Substitutions in a minibinder against a Bacillaceae Immunity protein 30 domain-containing protein

The binder covered a surface of helices and adjoining loops, bearing both nonpolar and charged side chains, on an Immunity protein 30 domain-containing protein from Bacillaceae.

Target sequence: MMKDQLESYILSGQYSEAKEIFENTEYQIFYDNLLDITFNNQNISNYTFVVYLLLEENHERLHDLAYILLSQPLCHMEGAYASSVFHARTAVKLNGFKEVRYMENILFLNTIPDCVVSDEEAKDISEKILSIDPNHEIALDILKG

Starting minibinder, 66 residues: MKKKEALKEIVEALKEQLGEEFAKKLEKQYKFKIFRGERYNGDDLTESQFKRFAKYFEGYASRWAQ

Predicted structure:
Amino acid sequence: MMKDQLESYILSGQYSEAKEIFENTEYQIFYDNLLDITFNNQNISNYTFVVYLLLEENHERLHDLAYILLSQPLCHMEGAYASSVFHARTAVKLNGFKEVRYMENILFLNTIPDCVVSDEEAKDISEKILSIDPNHEIALDILKG
Amino acid sequence: MKKKEALKEIVEALKEQLGEEFAKKLEKQYKFKIFRGERYNGDDLTESQFKRFAKYFEGYASRWAQ
Repeated sequence: MMKDQLESYILSGQYSEAKEIFENTEYQIFYDNLLDITFNNQNISNYTFVVYLLLEENHERLHDLAYILLSQPLCHMEGAYASSVFHARTAVKLNGFKEVRYMENILFLNTIPDCVVSDEEAKDISEKILSIDPNHEIALDILKG
Repeated sequence: MKKKEALKEIVEALKEQLGEEFAKKLEKQYKFKIFRGERYNGDDLTESQFKRFAKYFEGYASRWAQ
């Protein structure tokens, strides 16, 4: 099964083989499978594999995937939130502030104790979100208070 | 017991353990899609959703403890 094979390649460091799966799988399916694998095994090699992919293709969707792995299944690890901030910011920058979903990741990181995203940055991003989606509830709440 | 209620009990225990700043920050998180494109709605969670949320909240809480 693809998910079990992907997990096996990643855990054994066979990243070229894992990359073949990535290339032959629809991205959303790959994303969902890797996220599920990472929730189940909480292994740092899943994130390292995404970095391997980023070395070949510096694309905002892969930074978003790295962000989600670090900020959710791996968030128990010291430094994971700080590293996820790097990826969230990089995704927003590569995307050119066009898509709200990447900017929402910055706002999510304002809700964690490691103080990796300041209230000032959250307010700045909220203003950009509202220029695209004027009814965005989270952005409105941040600017209101 | 529904998985939604079991998860709520876990979250409430964490709020009591970690205090008001934790609770305030966590209330803000409920508006986000924690699992990109997935968030629980409707009557109950699937087993997979419950496990993901439980692991997430445990990891998040561990950052508040120290």

All structures and effects on binding described here were computed, and none was measured in a laboratory. Each candidate was made from and compared with the baseline, the best design up to that point.

(1) Variant F32R/R36Q showed a predicted loss in affinity. In binder helix 2, Phe32 had rested against target Leu107, Phe108 and Ile138, and Arg36 had formed a salt bridge with target Asp64. Arg32 put a charge among nonpolar residues and lost the Phe108 contact, while Gln36 only grazed target Glu104. Either change may have been costly.

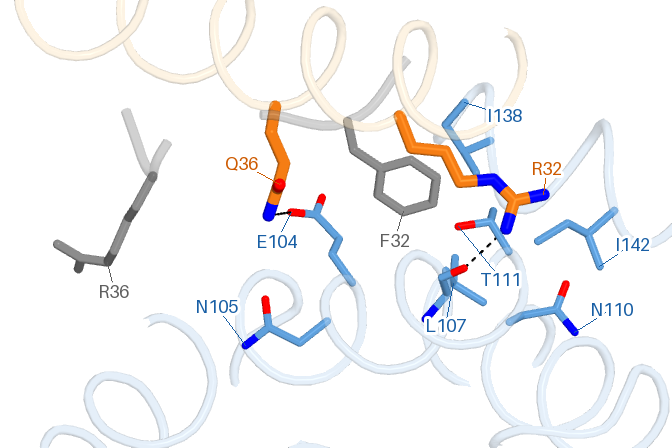
F32R/R36Q near target Glu104, Leu107 and Ile138, with old side chains gray, new ones orange and target residues blue. In every panel, a dashed line is a polar contact in that particular model; only those that persist from model to model count as bonds in the text.

(2) Following Q29H/W64Y, predicted binding was severely impaired. Binder Gln29, in helix 2, had touched target Phe108 and hydrogen-bonded to target Thr111, and binder Trp64, in helix 3, had lain against target Pro113. The candidate could not be placed reliably, leaving its contacts unknown.

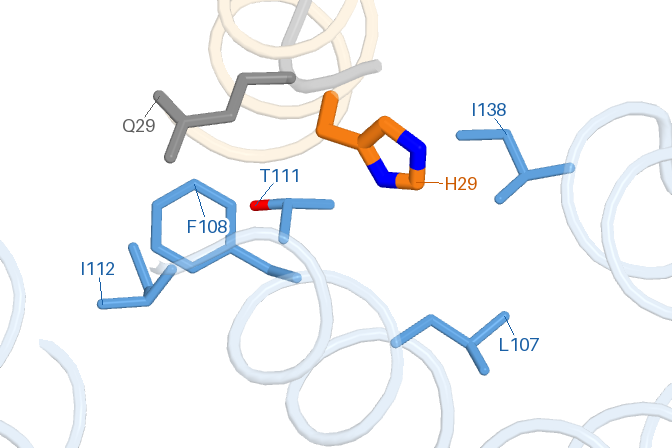
Q29H beside target Phe108 and Thr111.

(3) The F35L/Y56F variant was predicted to bind far worse. Binder Phe35 had contacted target Phe39 and Gln72, and binder Tyr56 had sat among target Gln72, Cys75 and Phe108. With a ring removed from helix 2 and a hydroxyl from helix 3, no dependable arrangement emerged, and the two effects could not be separated.

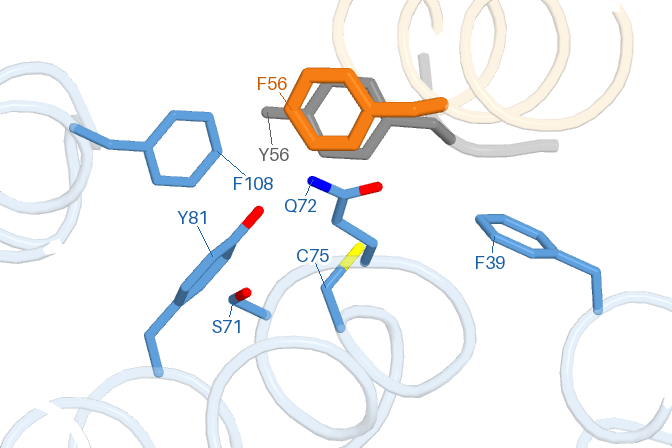
Y56F among target Gln72, Cys75 and Phe108.

(4) W64Y alone gave a large loss in computed affinity. Binder Tyr64 retained tryptophan's contact with target Pro113 and reached target Tyr81 and Asp114. However, binder Lys25 and Tyr60 lost their hydrogen bonds to the target backbone at Asn110 and Thr111, suggesting a looser hold on that segment.

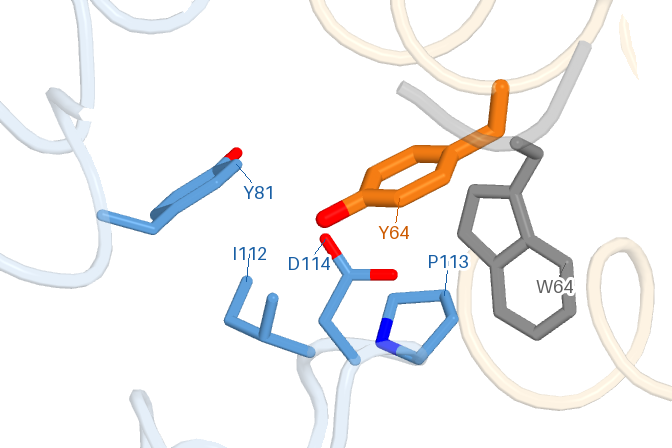
W64Y beside target Tyr81, Pro113 and Asp114.

(5) Following F32L/W64Y, the modelled complex showed impaired binding. Binder Leu32 kept the nonpolar partners of phenylalanine, and Tyr64 still met target Pro113. Several polar links disappeared, including the salt bridge from binder Lys31 to target Asp141. The loss was milder than with W64Y alone, so leucine was not evidently harmful.

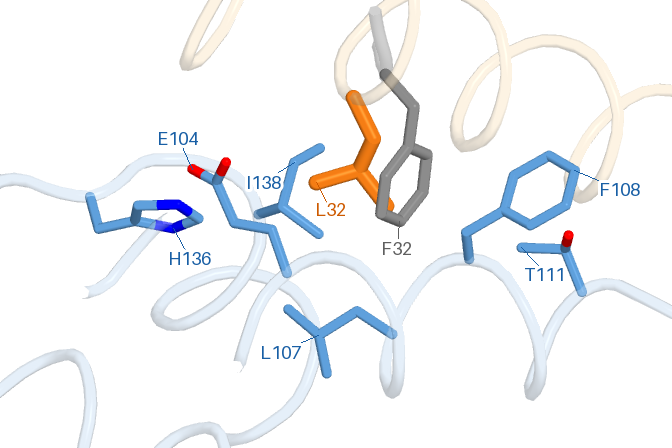
F32L among target Leu107, Phe108 and Ile138.

(6) For Y56R, the interface was predicted to bind far worse. The binder's tyrosine ring had fitted against target Gln72, Cys75 and Phe108, whereas the arginine variant had no trustworthy placement. A flexible, charged side chain was probably a poor match for this partly nonpolar site.

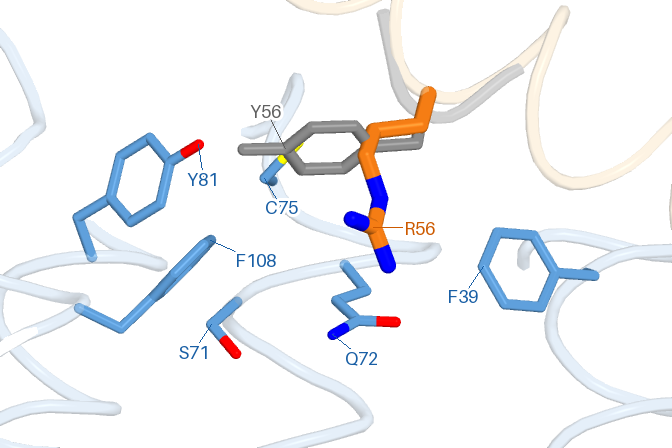
Y56R laid onto the earlier design's pose, near target Gln72, Cys75 and Phe108.

(7) Variant F35D/R36K lost predicted affinity. Binder Asp35 made no lasting contact where phenylalanine had met target Phe39 and Gln72. Lys36 kept arginine's charge but not its salt bridge to target Asp64, and only brushed target Glu104. The binder also shifted, possibly because both attachments were gone.

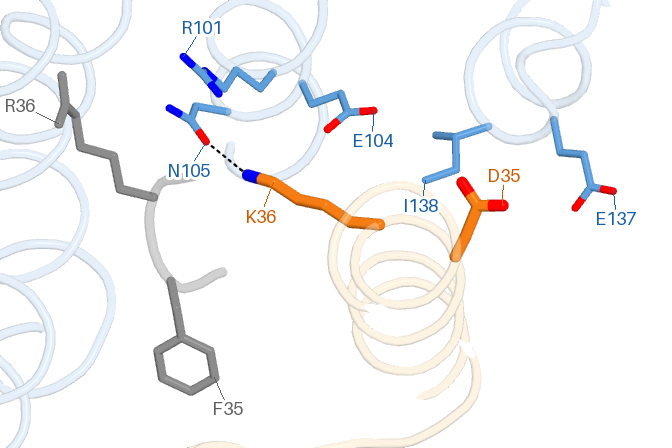
F35D/R36K near target Glu104, Glu137 and Ile138, with the old binder laid onto the new pose.

(8) Following K25R/W64Y, predicted binding improved, and this candidate became the baseline. In binder helix 2, Lys25 had hydrogen-bonded to the target backbone at Asn110; Arg25 bonded to it at Asn110, Thr111 and Ile112 and lay against target Pro113. Binder Tyr64 added a hydrogen bond to target Asp114. Since W64Y alone had been unfavorable, the gain pointed to arginine, whose broad guanidinium group can engage several carbonyls at once.

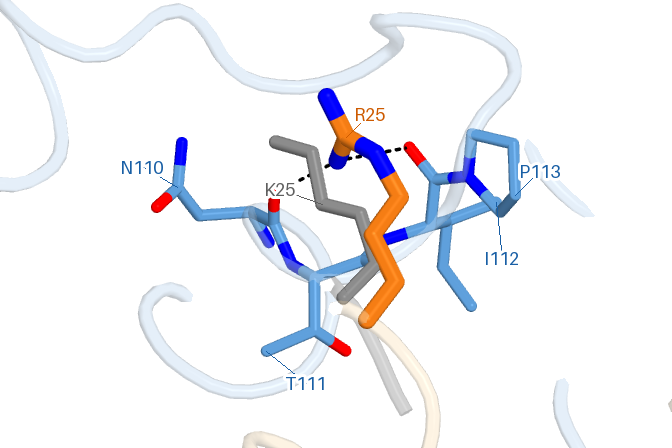
K25R beside target Asn110, Thr111, Ile112 and Pro113.

(9) The R25Y/F32L variant was computed to bind far worse. It replaced the binder's backbone-binding arginine and the ring facing target Leu107, Phe108 and Ile138, and yielded no reliable complex. As leucine had preserved those contacts in candidate 5, removal of Arg25 was the likelier cause, although it was not isolated.

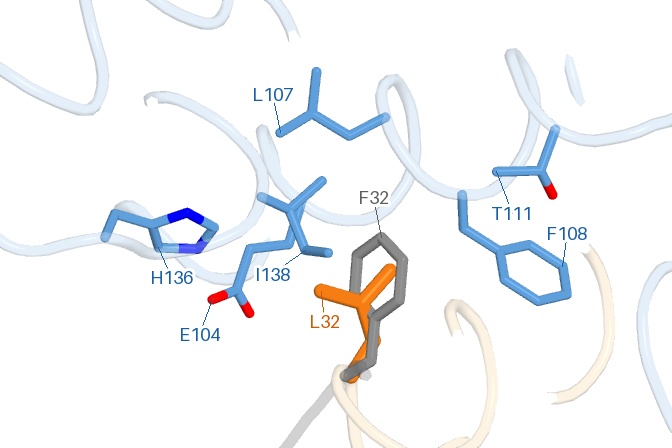
F32L near target Glu104, Leu107, Phe108 and Ile138.

(10) Variant R25L/I34N showed a large predicted loss in affinity. Binder Leu25 still touched target Pro113, but its side chain could not supply arginine's hydrogen bonds. Binder position 34 made only marginal contact before and after, so the missing backbone bonds offered the more plausible explanation.

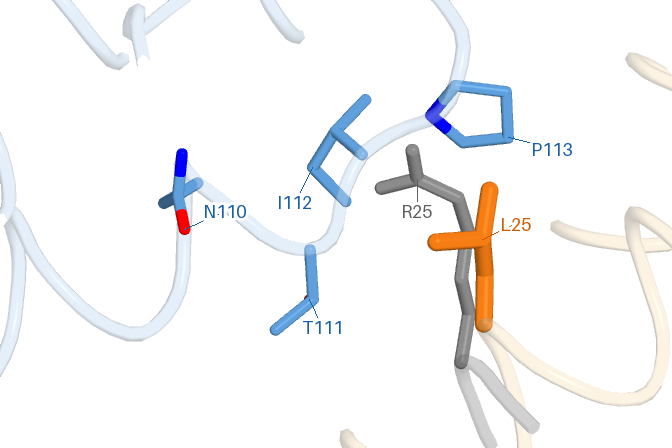
R25L beside target Asn110, Thr111, Ile112 and Pro113.

(11) Following F35Y, the modelled complex showed improved binding, and the substitution joined the baseline. Binder Phe35 had by then been resting on target Phe108. Tyr35 instead lay against target His136, Glu137 and Ile138 and hydrogen-bonded to the Glu137 backbone. Its hydroxyl probably helped secure the ring at this more polar patch, while binder Lys33 picked up target Phe108 and Gln72.

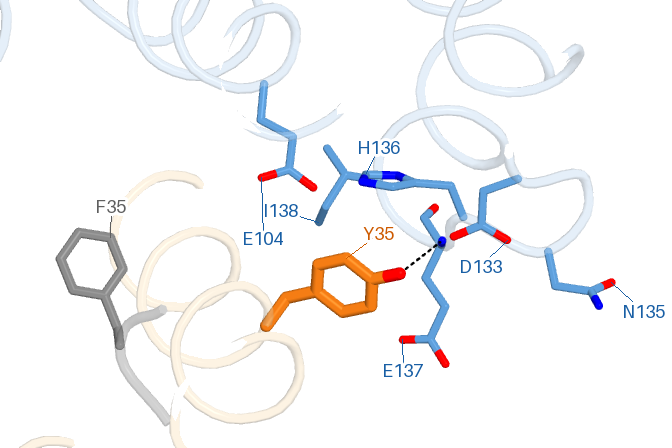
F35Y near target His136, Glu137 and Ile138, with the old binder laid onto the new pose.

(12) The R52N/Y60F variant was predicted to bind about as well as the baseline, which was kept. In binder helix 3, Arg52 had formed salt bridges with target Asp32 and Asp36 and touched target Leu35 and Phe39; Asn52 retained only Phe39. Phe60 met target Pro113 as tyrosine had. The salt bridges apparently contributed little net benefit.

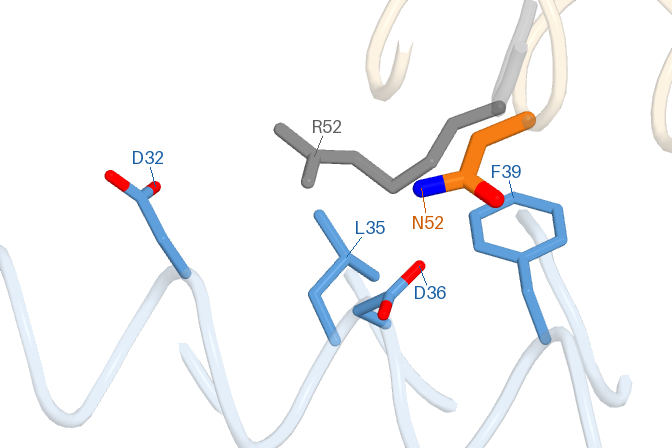
R52N near target Asp32, Leu35, Asp36 and Phe39.

(13) R52N alone gave essentially no change in computed affinity and was not retained. Binder Asn52 replaced the salt bridges with a hydrogen bond to target Asp36 and stayed against target Phe39, while binder Lys55 gained a bond to target Asn40. A neutral polar residue seemed sufficient here.

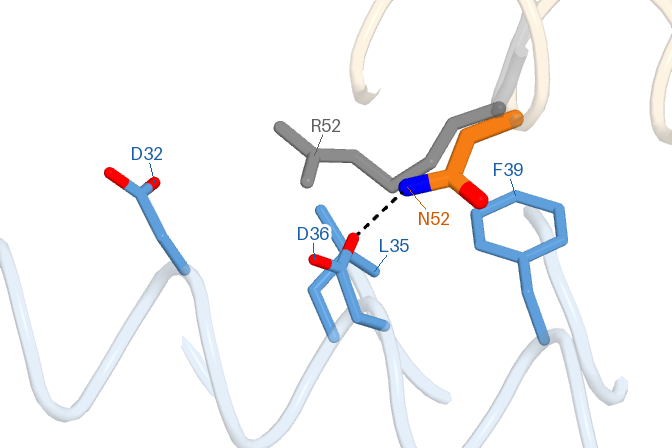
R52N beside target Asp36 and Phe39.

(14) Following R36Y/R52K, predicted binding was severely impaired. In the baseline, binder Arg36 paired with target Glu104 and hydrogen-bonded to the backbone of target Arg101, while Arg52 bridged target Asp32 and Asp36. The candidate could not be positioned with confidence. Tolerance of asparagine at position 52 cast suspicion on R36Y, though an effect of lysine was not excluded.

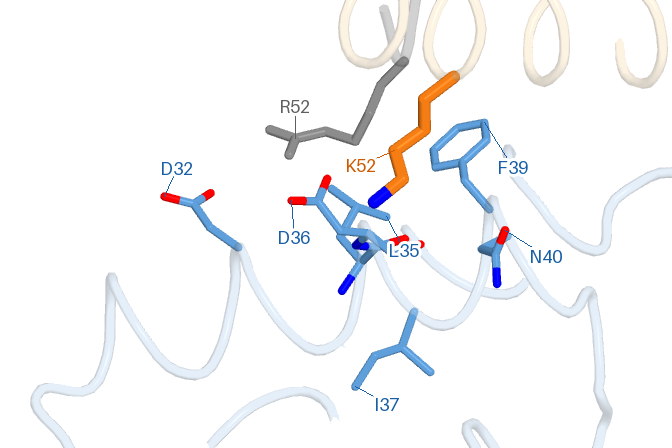
R52K laid onto the earlier design's pose, near target Asp32, Asp36 and Phe39.

(15) For Y60F, the modelled interface bound much as before, and the baseline stood. Either ring lay against target Pro113, suggesting that the binder's hydroxyl was dispensable. Contacts lost elsewhere, including that of binder Phe32 with target Ile138, had no evident cost.

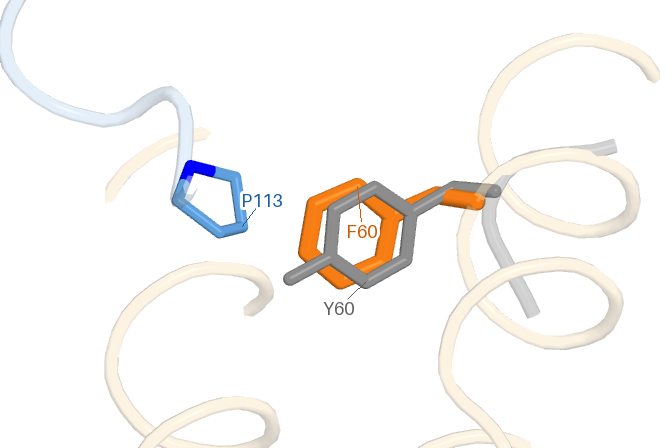
Y60F beside target Pro113.

(16) Variant R52N/E58I left predicted affinity about the same and was not carried forward. Binder Asn52 again traded salt bridges for a hydrogen bond to target Asp36. Position 58, in binder helix 3, had no persistent target contact as glutamate or isoleucine, which probably explained its tolerance.

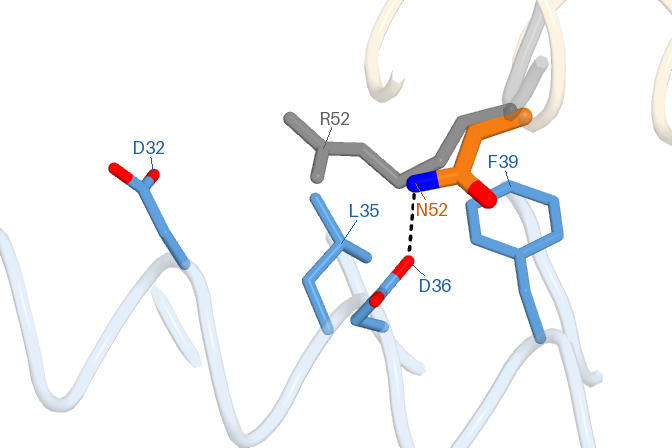
R52N with target Asp32, Asp36 and Phe39.

(17) Following N41K, computed binding was essentially unchanged, and the baseline was kept. Asn41, in binder helix 2, had no stable target partner, and lysine only skimmed target Gln28, consistent with a peripheral position.

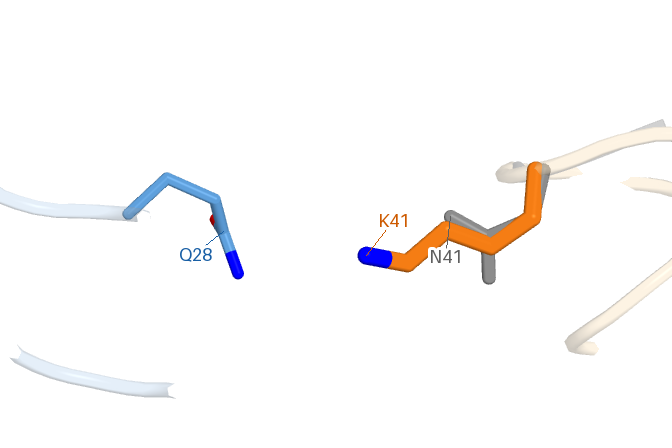
N41K near target Gln28.

The best design was candidate 11, carrying K25R/F35Y/W64Y. It was predicted to bind far better than the starting design, and its interface was modelled with confidence.

Final sequence: MKKKEALKEIVEALKEQLGEEFAKRLEKQYKFKIYRGERYNGDDLTESQFKRFAKYFEGYASRYAQ

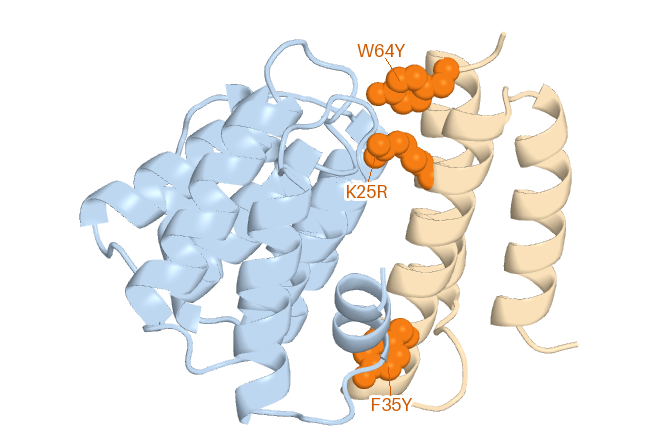
The final complex, with the target pale blue, the binder pale orange and the K25R/F35Y/W64Y side chains as orange spheres.

Overall, the predictions favored binder side chains that combined packing with hydrogen bonds to the target backbone: arginine at position 25 for the target's Asn110 to Pro113 segment, and tyrosine at 35 for its His136 to Ile138 segment. They also appeared to favor a nonpolar residue at binder position 32 and tyrosine at 56, both against target Phe108. Support for binder Gln29 beside target Thr111, and binder Arg36 beside target Glu104, came only from paired substitutions. Aromatic rings at binder positions 60 and 64 covered target Pro113, although Tyr64 was part of a gain only alongside Arg25.

Asparagine at binder position 52, isoleucine at 58, phenylalanine at 60 and lysine at 41 were tolerated without predicted benefit. The predictions argued against arginine at 56 and W64Y on its own and, less directly, against a charge at 32 or 35 and the removal of Arg25 or Arg36.